The target is a flavodoxin-like domain-containing protein from Thermodesulfobacterium.

Target sequence: MEVFYFTYTGFSEVVAREISSFLGAKPKKIETYRWPYFFWLFLSFIPYFPVKSWFEPPQEEKILVCFPKWTFNCPPVTYFLRKIRCKHLFLLVCYKGWGEDHYRKIYRSLGLTIAENVEIFFINQKTWQKDLSKIIEIFRGDDYASSRGIRPA

Starting nanobody, numbered sequentially along its chain: QVQLQESGGGLVQAGDSLRLSCAASGRTLSRLYMGWFRQAPGKEREFVAASDRSGESVDSVKGRFTISRNNAKNTVYLQMNSLKPEDTAVYYCVAIEPSGDDDGLDGAKAAYWGQGTQVTVSS

Modelled complex:
Amino acid sequence: MEVFYFTYTGFSEVVAREISSFLGAKPKKIETYRWPYFFWLFLSFIPYFPVKSWFEPPQEEKILVCFPKWTFNCPPVTYFLRKIRCKHLFLLVCYKGWGEDHYRKIYRSLGLTIAENVEIFFINQKTWQKDLSKIIEIFRGDDYASSRGIRPA
Amino acid sequence: QVQLQESGGGLVQAGDSLRLSCAASGRTLSRLYMGWFRQAPGKEREFVAASDRSGESVDSVKGRFTISRNNAKNTVYLQMNSLKPEDTAVYYCVAIEPSGDDDGLDGAKAAYWGQGTQVTVSS
């Protein structure tokens, strides 16, 4: 599994490095313009709106992307997703515990245009280690569920 | 909790200037990020200009439009210079209440939109 991340203040990078250590992967940065936060905040009101970003081309069928939620859109990540194809897409959305349902609909819709399977996880900044531990157990359980023949719905 | 009322739209000629106003009620602008979006028929809504709480600003039109504030009147302005036919759109005022920490993880706690004002630029 390849791990990509976008970060503004560095928190999403912390999360990305932690999950990459568990997966035995090297975290790869998505770069974009150095714009002030309020500008990104205004752009984040436009769902699906991409802003050009730079990244190493993905080479694997399982791709994990870790990034800050913002309001309705993280434009550099939206650009990245529009430029890739994979079988399994995992989104780790770093947030403060608000607005999951609408955000999930937006990125699930986008993700299904570029991937066969999309899973979206939210990591609350206050409880991020606990939230990440649950996600790690899901990844272990997926391997464990495969050996037991258990299928997600 | 915040009501926004735009005014100052209309029909103008290419090369003209126009000033849009956005009067806010319910809260003072000093705690809000303020901005302008526009939407032309058949197109997606697009960003025009924004100002943070300190008055730092950005725009998408290469300096032709300037956002400003008058805190005493609780009003935001968009000064539009060197207007072109492609500037024809409905212009929306937006107020964004940030989530309290400008840490770049979460977005707005709340957003308030005006009803829009039509700007039409003829060639």
């Amino acid at each position: 599994m390849e791990v990509f991340y976008f970060t503004y203040t560095g928190f999403s990078e912390v999360v990305a490095r932690e999950i990459s250590s568990f997966l035995g992967a090297k975290p790869k940065k998505i770069e974009t313009y150095r714009w002030p936060y309020f500008f990104w905040l205004f752009l984040s009101f436009i769902p699906y709106f991409p802003v050009k970003s730079w990244f190493e081309p993905p080479q694997e069928e399982k791709i994990l992307v870790c990034f800050p939620k913002w309001t309705f859109n993280c434009p550099p990540v939206t650009y990245f997703l529009r430029k890739i194809r994979c079988k399994h897409l995992f989104l780790l959305v770093c947030y403060k515990g608000w607005g999951e349902d609408h955000y999930r609909k937006i990125y699930r819709s986008l993700g299904l245009t570029i991937a066969e399977n999309v899973e979206i996880f939210f990591i609350n900044q206050k409880t991020w280690q606990k939230d990440l531990s649950k996600i790690i157990e899901i990844f272990r359980g997926d391997d464990y569920a495969s050996s037991r023949g258990i299928r997600p719905a | 909790q915040v009501q926004l009322q735009e005014s100052g739209g209309g029909l103008v000629q290419a090369g003209d200037s126009l000033r849009l106003s956005c009067a806010a009620s319910g809260r003072t602008l000093s705690r809000l990020y303020m901005g302008w979006f526009r939407q032309a028929p058949g197109k997606e809504r697009e960003f025009v200009a924004a100002s943070d709480r300190s008055g730092e600003s950005v725009d998408s039109v290469k300096g032709r439009f300037t956002i400003s504030r008058n805190n005493a009147k609780n009003t935001v302005y968009l000064q539009m210079n060197s207007l072109k036919p492609e500037d024809t759109a409905v212009y929306y005022c937006v107020a964004i209440e940030p989530s309290g920490d400008d840490d770049g993880l979460d977005g707005a706690k709340a957003a308030y939109w005006g009803q829009g004002t039509q700007v039409t630029v003829s060639s």

All structures and outcomes here are computed predictions, with no experiment to confirm them.

## Step 1: position 101

Problem: Would D to E at position 101, in the binder's CDR3 loop, strengthen its grip?

Solution: No, predicted binding stays roughly level, and the starting design stands. The acid merely brushes target K96 before and target Y37 after, so its length seems unimportant in this pose.

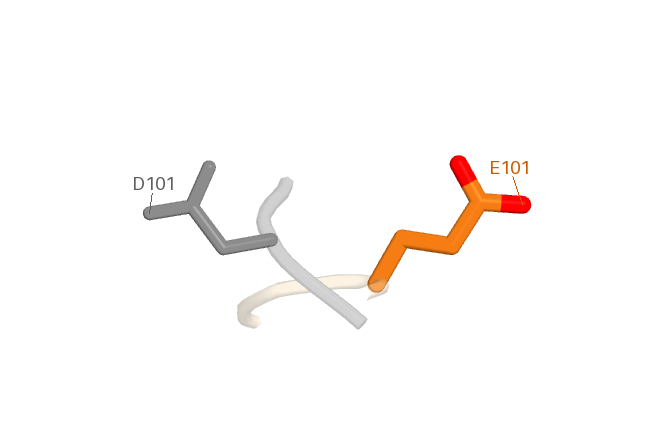
D to E at position 101, with the old binder overlaid on the new pose, shows the old side chain in gray and the new in orange, with no target residue (otherwise blue) near enough to draw. These views use one predicted model apiece and draw its polar contacts as dashes; the discussion ignores those that don't recur across predictions.

## Step 2: positions 35 and 57

Problem: How is binding affected by G to I at position 35 (CDR1) with S to F at position 57 (CDR2)?

Solution: Very negatively, in the prediction. The small originals graze target F42 and F38, respectively, and the variant cannot be placed reliably. Added bulk may crowd this target helix, though neither change is isolated.

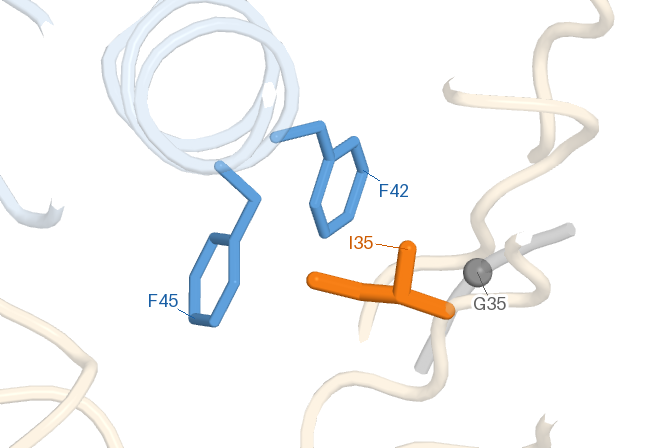
G to I at position 35 appears with target F42 and F45.

## Step 3: position 35

Problem: Does G to Y at position 35 alone weaken or strengthen the association?

Solution: It greatly weakens the predicted association. Glycine's light touch on target F42 gives way to an uncertain pose, suggesting there is no room for a ring.

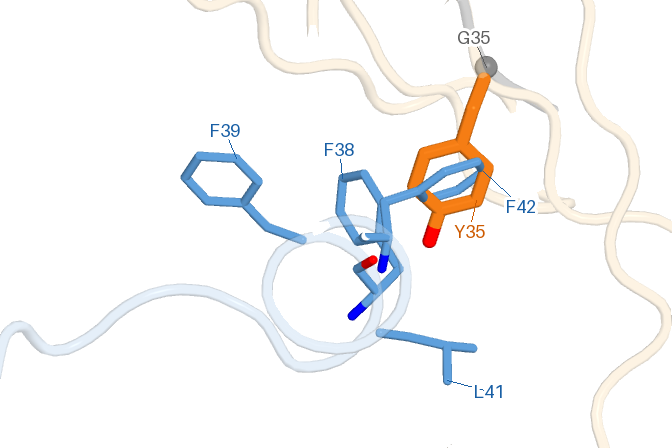
G to Y at position 35 is overlaid on the earlier pose, beside target F38, F39, L41 and F42.

## Step 4: position 104

Problem: Does G to D at position 104, in CDR3, leave less affinity than the best design so far has?

Solution: Yes, predicted affinity falls. The backbone hydrogen bond to target W70 survives, but binder D103 loses its own to target T9. Aspartate seems to add charge without finding a partner.

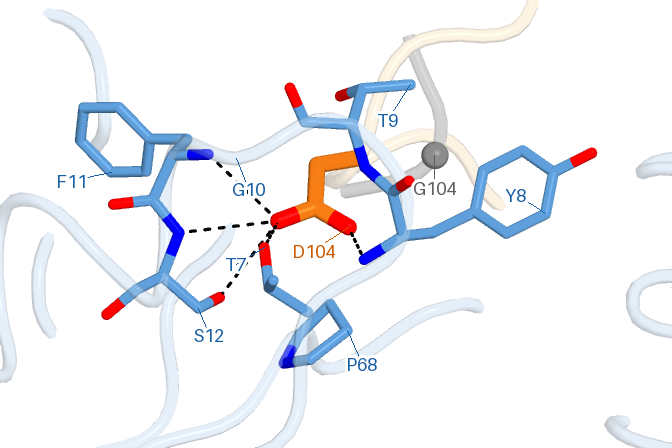
G to D at position 104 appears with target T7 through S12 and P68.

## Step 5: positions 50 and 107

Problem: Would A to V at position 50 (CDR2) with G to N at position 107 (CDR3) tighten the grip?

Solution: No, the modelled grip is far weaker. Alanine rests against target F38 and F42, and glycine hydrogen-bonds to the backbone of target W70. The variant has no dependable pose, perhaps because one or both sites are cramped.

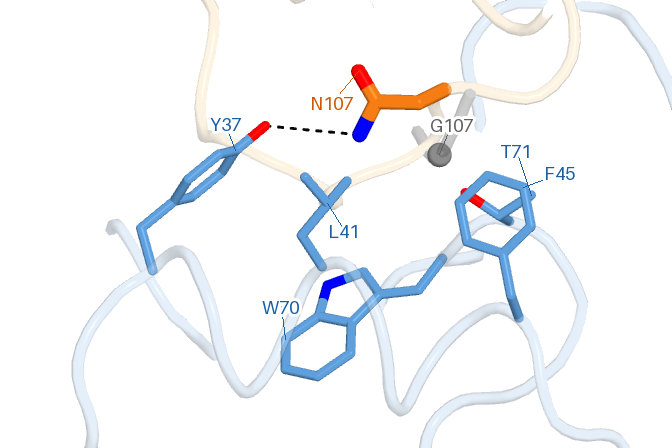
G to N at position 107 appears with target Y37, L41, F45, W70 and T71.

## Step 6: position 104

Problem: How does G to E at position 104 affect binding?

Solution: Predicted binding improves greatly, making this the best design so far. Glutamate trades the backbone hydrogen bond to target W70 for packing and a salt bridge with target K96. One carbon longer than aspartate, it plausibly reaches a charge that the shorter acid misses. Other contacts also rearrange, with binder L105 leaving target F11 and meeting target Y37.

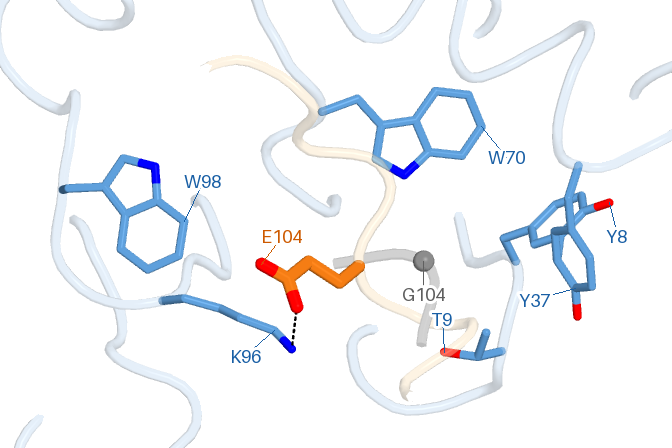
G to E at position 104 appears with target Y8, T9, Y37, W70, K96 and W98.

## Step 7: positions 106 and 107

Problem: Does D to W at position 106 with G to S at position 107, both in CDR3, weaken or strengthen the association?

Solution: It sharply weakens the computed association. Tryptophan gains contacts with target Y8, Y37 and W40 but gives up the salt bridge to target K69. Serine meets target W98, glycine's backbone hydrogen bond to target T71 goes, and the pose shifts. The new packing apparently cannot repay these losses.

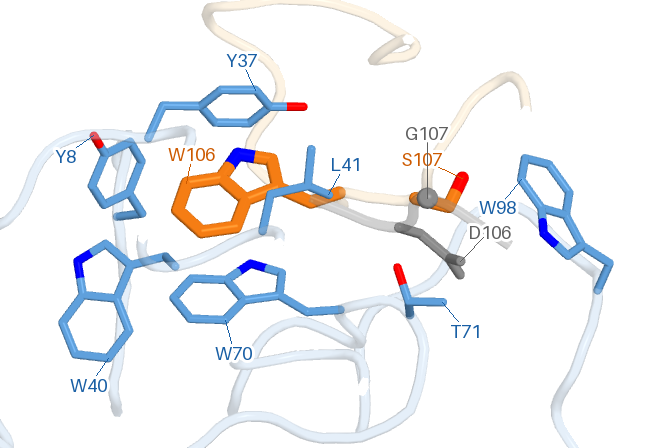
D to W at position 106 and G to S at position 107 appear with target Y8, Y37, W40, W70, T71 and W98.

## Step 8: positions 35 and 103

Problem: Does G to K at position 35 with D to G at position 103 (CDR3) leave less affinity?

Solution: Yes, far less is predicted. No trustworthy pose emerges. Losing the aspartate that lies against target T9 may matter, but crowding near target F42 would fit all the larger residues tried at position 35.

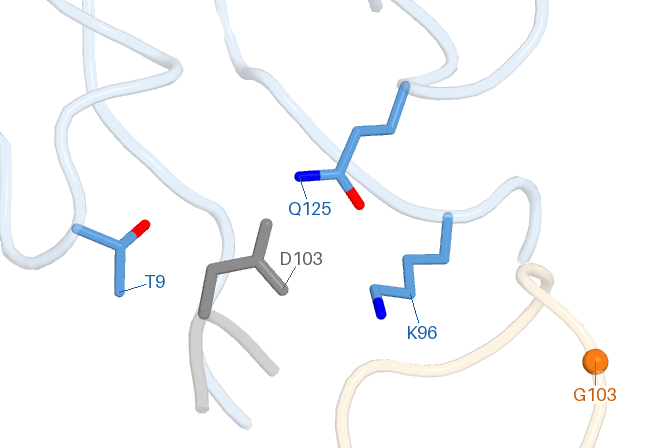
D to G at position 103 is overlaid on the earlier pose, beside target T9, K96 and Q125.

## Step 9: position 101

Problem: With binder E104 in place, would D to E at position 101 strengthen the grip?

Solution: No, it weakens the predicted grip. Binder D101 now forms a salt bridge with target K96, whereas glutamate finds no lasting contact and the pose shifts. A formerly neutral change probably hurts because there is now an interaction to lose.

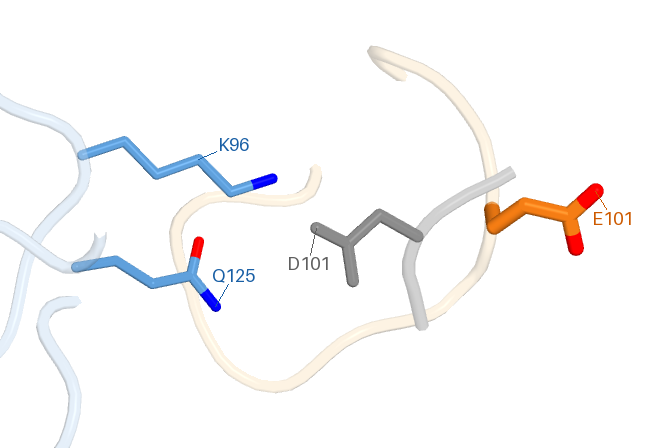
D to E at position 101 appears with target K96 and Q125.

## Step 10: positions 96 and 109

Problem: How is binding affected by I to L at position 96 with K to A at position 109, both in CDR3?

Solution: Predicted binding suffers badly. Leucine keeps isoleucine's contacts with target L41, F42 and F45, while alanine loses lysine's contact with target W98. That loss is the visible suspect, but leucine's different branching could also contribute.

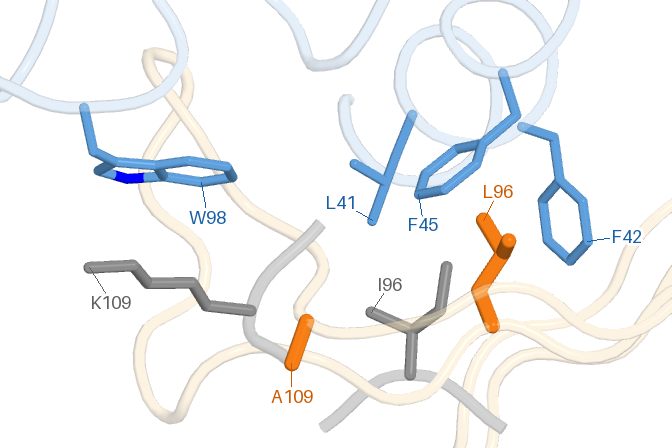
I to L at position 96 and K to A at position 109 appear with target L41, F42, F45 and W98.

## Step 11: positions 51 and 104

Problem: Does S to R at position 51 (CDR2) with E to I at position 104 weaken or strengthen the association?

Solution: It strengthens the modelled association, and both changes carry forward. Position 51 only skims target F38 either way. Isoleucine nestles against target C94, Y95, K96 and Q125, while binder D102 takes over the salt bridge to target K96. Broader packing with the charge still paired may explain the gain, though neither change is tested alone.

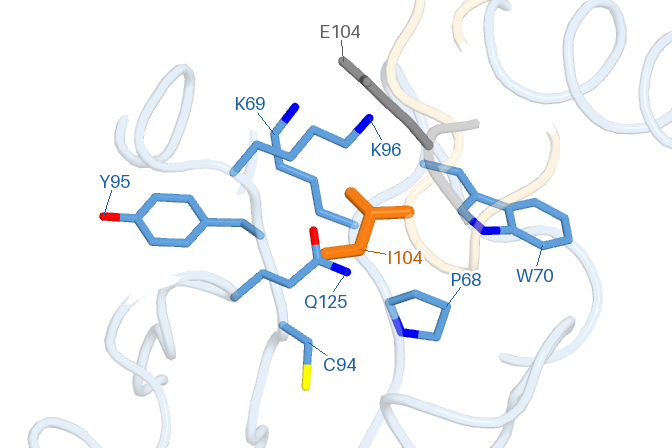
E to I at position 104 appears with target P68 through W70, C94 through K96 and Q125.

## Step 12: positions 51 and 100

Problem: Does R to F at position 51 with G to R at position 100 (CDR3) leave less affinity?

Solution: Yes, expected affinity drops. Both positions stay marginal, 51 near target F38 and now F42, and 100 near target Y37. Binder E56 loses its contact with target F38, but the contacts otherwise explain little.

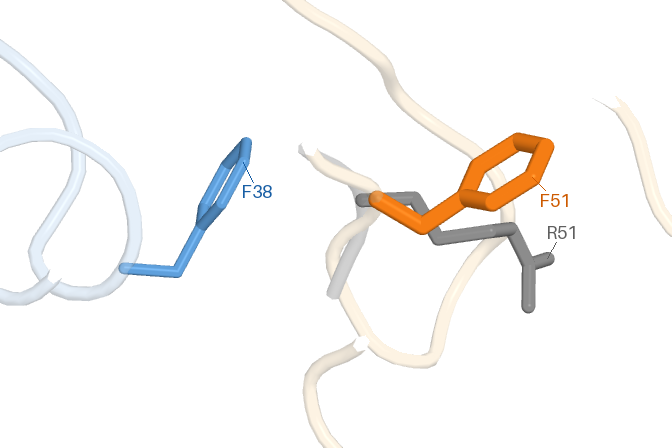
R to F at position 51 appears with target F38.

## Step 13: position 105

Problem: Would L to G at position 105, in CDR3, strengthen the grip?

Solution: No, the predicted grip is much weaker. Leucine sits among target Y8, Y37, W40, L41 and W70, with its backbone hydrogen-bonded to target T71. Glycine leaves the pose unresolved, probably by removing a hydrophobic anchor and loosening the loop.

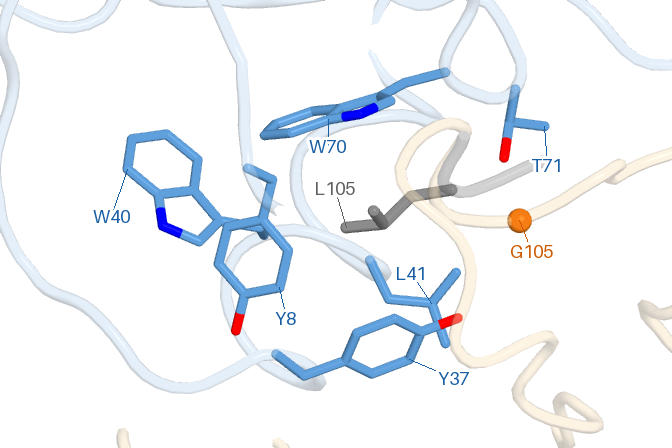
L to G at position 105 appears with target Y8, Y37, W40, L41, W70 and T71.

## Step 14: positions 101 and 105

Problem: How is binding affected by D to E at position 101 with L to I at position 105?

Solution: Positively, in the prediction, and this becomes the best design so far. Isoleucine keeps leucine's packing partners except target W40. Aspartate at 101 by now only grazes target T9, so there is no salt bridge to forfeit, and glutamate settles against target Y37. Either change could supply the gain.

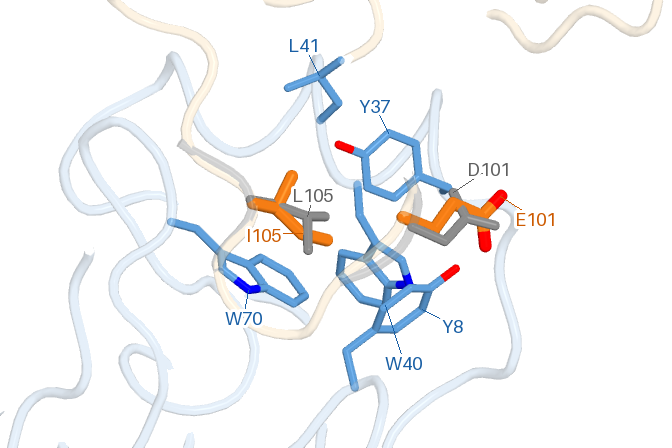
L to I at position 105 and D to E at position 101 appear with target Y8, Y37, W40, L41 and W70.

## Step 15: position 33

Problem: Does Y to L at position 33, in CDR1, weaken or strengthen the association?

Solution: It weakens the computed association. Tyrosine spans target Y37, F38, L41 and F42, while leucine reaches only F38 and F42. A broad ring seems to cover this aromatic helix better.

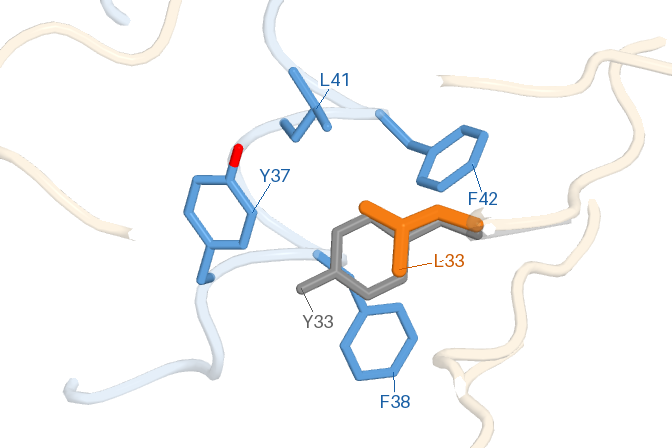
Y to L at position 33 appears with target Y37, F38, L41 and F42.

## Step 16: positions 103 and 104

Problem: Does D to R at position 103 with I to R at position 104 leave less affinity?

Solution: Yes, predicted affinity falls steeply. Binder D103 hydrogen-bonds to target T7, S12 and the backbone between them, an arrangement suited to a small acid. Arginine abandons this network for target Y37. At 104, arginine loses most of isoleucine's packing and brings positive charge beside target K96, probably adding repulsion.

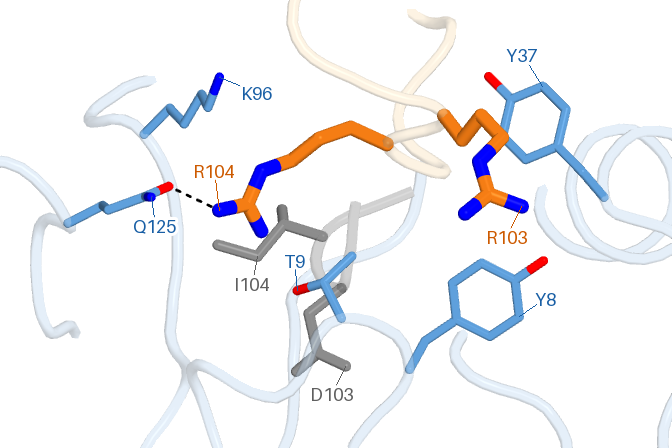
D to R at position 103 and I to R at position 104 appear with target Y8, T9, Y37, K96 and Q125, the old binder overlaid on the new pose.

## Step 17: positions 102 and 104

Problem: Would D to S at position 102 with I to R at position 104, both in CDR3, strengthen the grip?

Solution: No, the modelled grip is far weaker. No reliable pose is found. Serine cannot keep aspartate's salt bridge to target K96, and arginine may repel that same lysine, which isoleucine rests against.

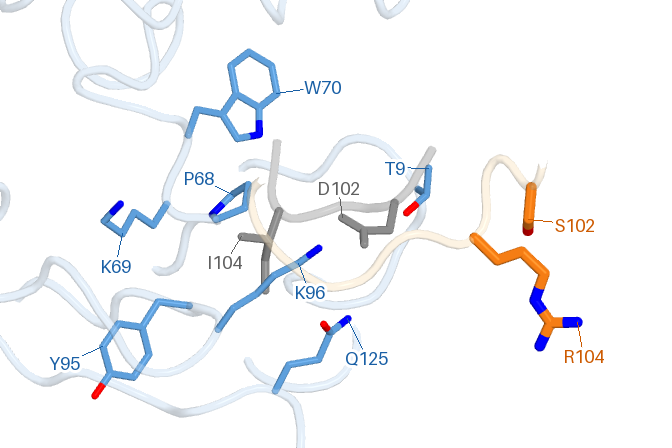
I to R at position 104 and D to S at position 102 are overlaid on the earlier pose, beside target residues including K69, Y95, K96 and Q125.

## What this target wants

The best design overall comes from step 14 and is predicted to bind far better than the start. It carries S to R at position 51, D to E at position 101, G to I at position 104 and L to I at position 105.

Final sequence: QVQLQESGGGLVQAGDSLRLSCAASGRTLSRLYMGWFRQAPGKEREFVAARDRSGESVDSVKGRFTISRNNAKNTVYLQMNSLKPEDTAVYYCVAIEPSGEDDIIDGAKAAYWGQGTQVTVSS

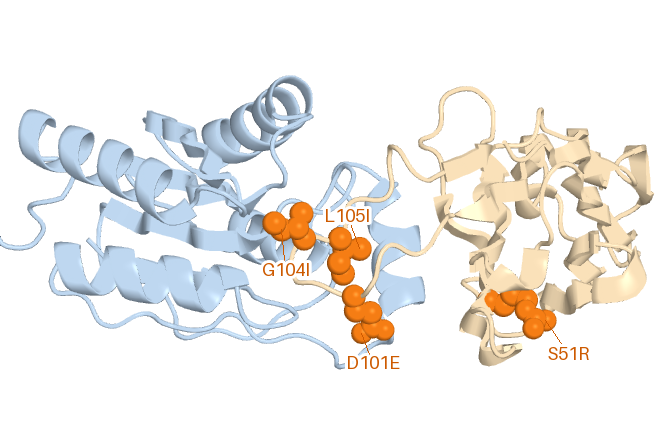
The final complex shows the target in pale blue, the binder in pale orange and the changed side chains as orange spheres.

The predictions favor a hydrophobic face against the target helix from Y37 to F45. Binder Y33, A50, V58, V94 and I96 supply it with framework F37, F47 and W113. Tyrosine is preferred to leucine at 33, and position 35 is best left as glycine.

Against the target's loops, they favor a CDR3 that mixes acids with hydrophobic anchors. Binder D102 and D106 pair with target K96 and K69, respectively, and binder D103 hydrogen-bonds into the target's T7 to S12 segment. Position 104 suits glutamate or isoleucine reaching target K96, while 105 suits leucine or isoleucine among the target's aromatic rings. Binder G107 holds target T71 through its backbone, and binder K109 lies against target W98. The preferred acid at 101 appears to depend on the surrounding loop.

The predictions argue against bulk at 35, aspartate at 104 and glycine at 105. On the less direct evidence of paired changes, they also discourage arginine at 103 or 104, enlarging G107, trimming K109 and removing the acids at 102, 103 or 106.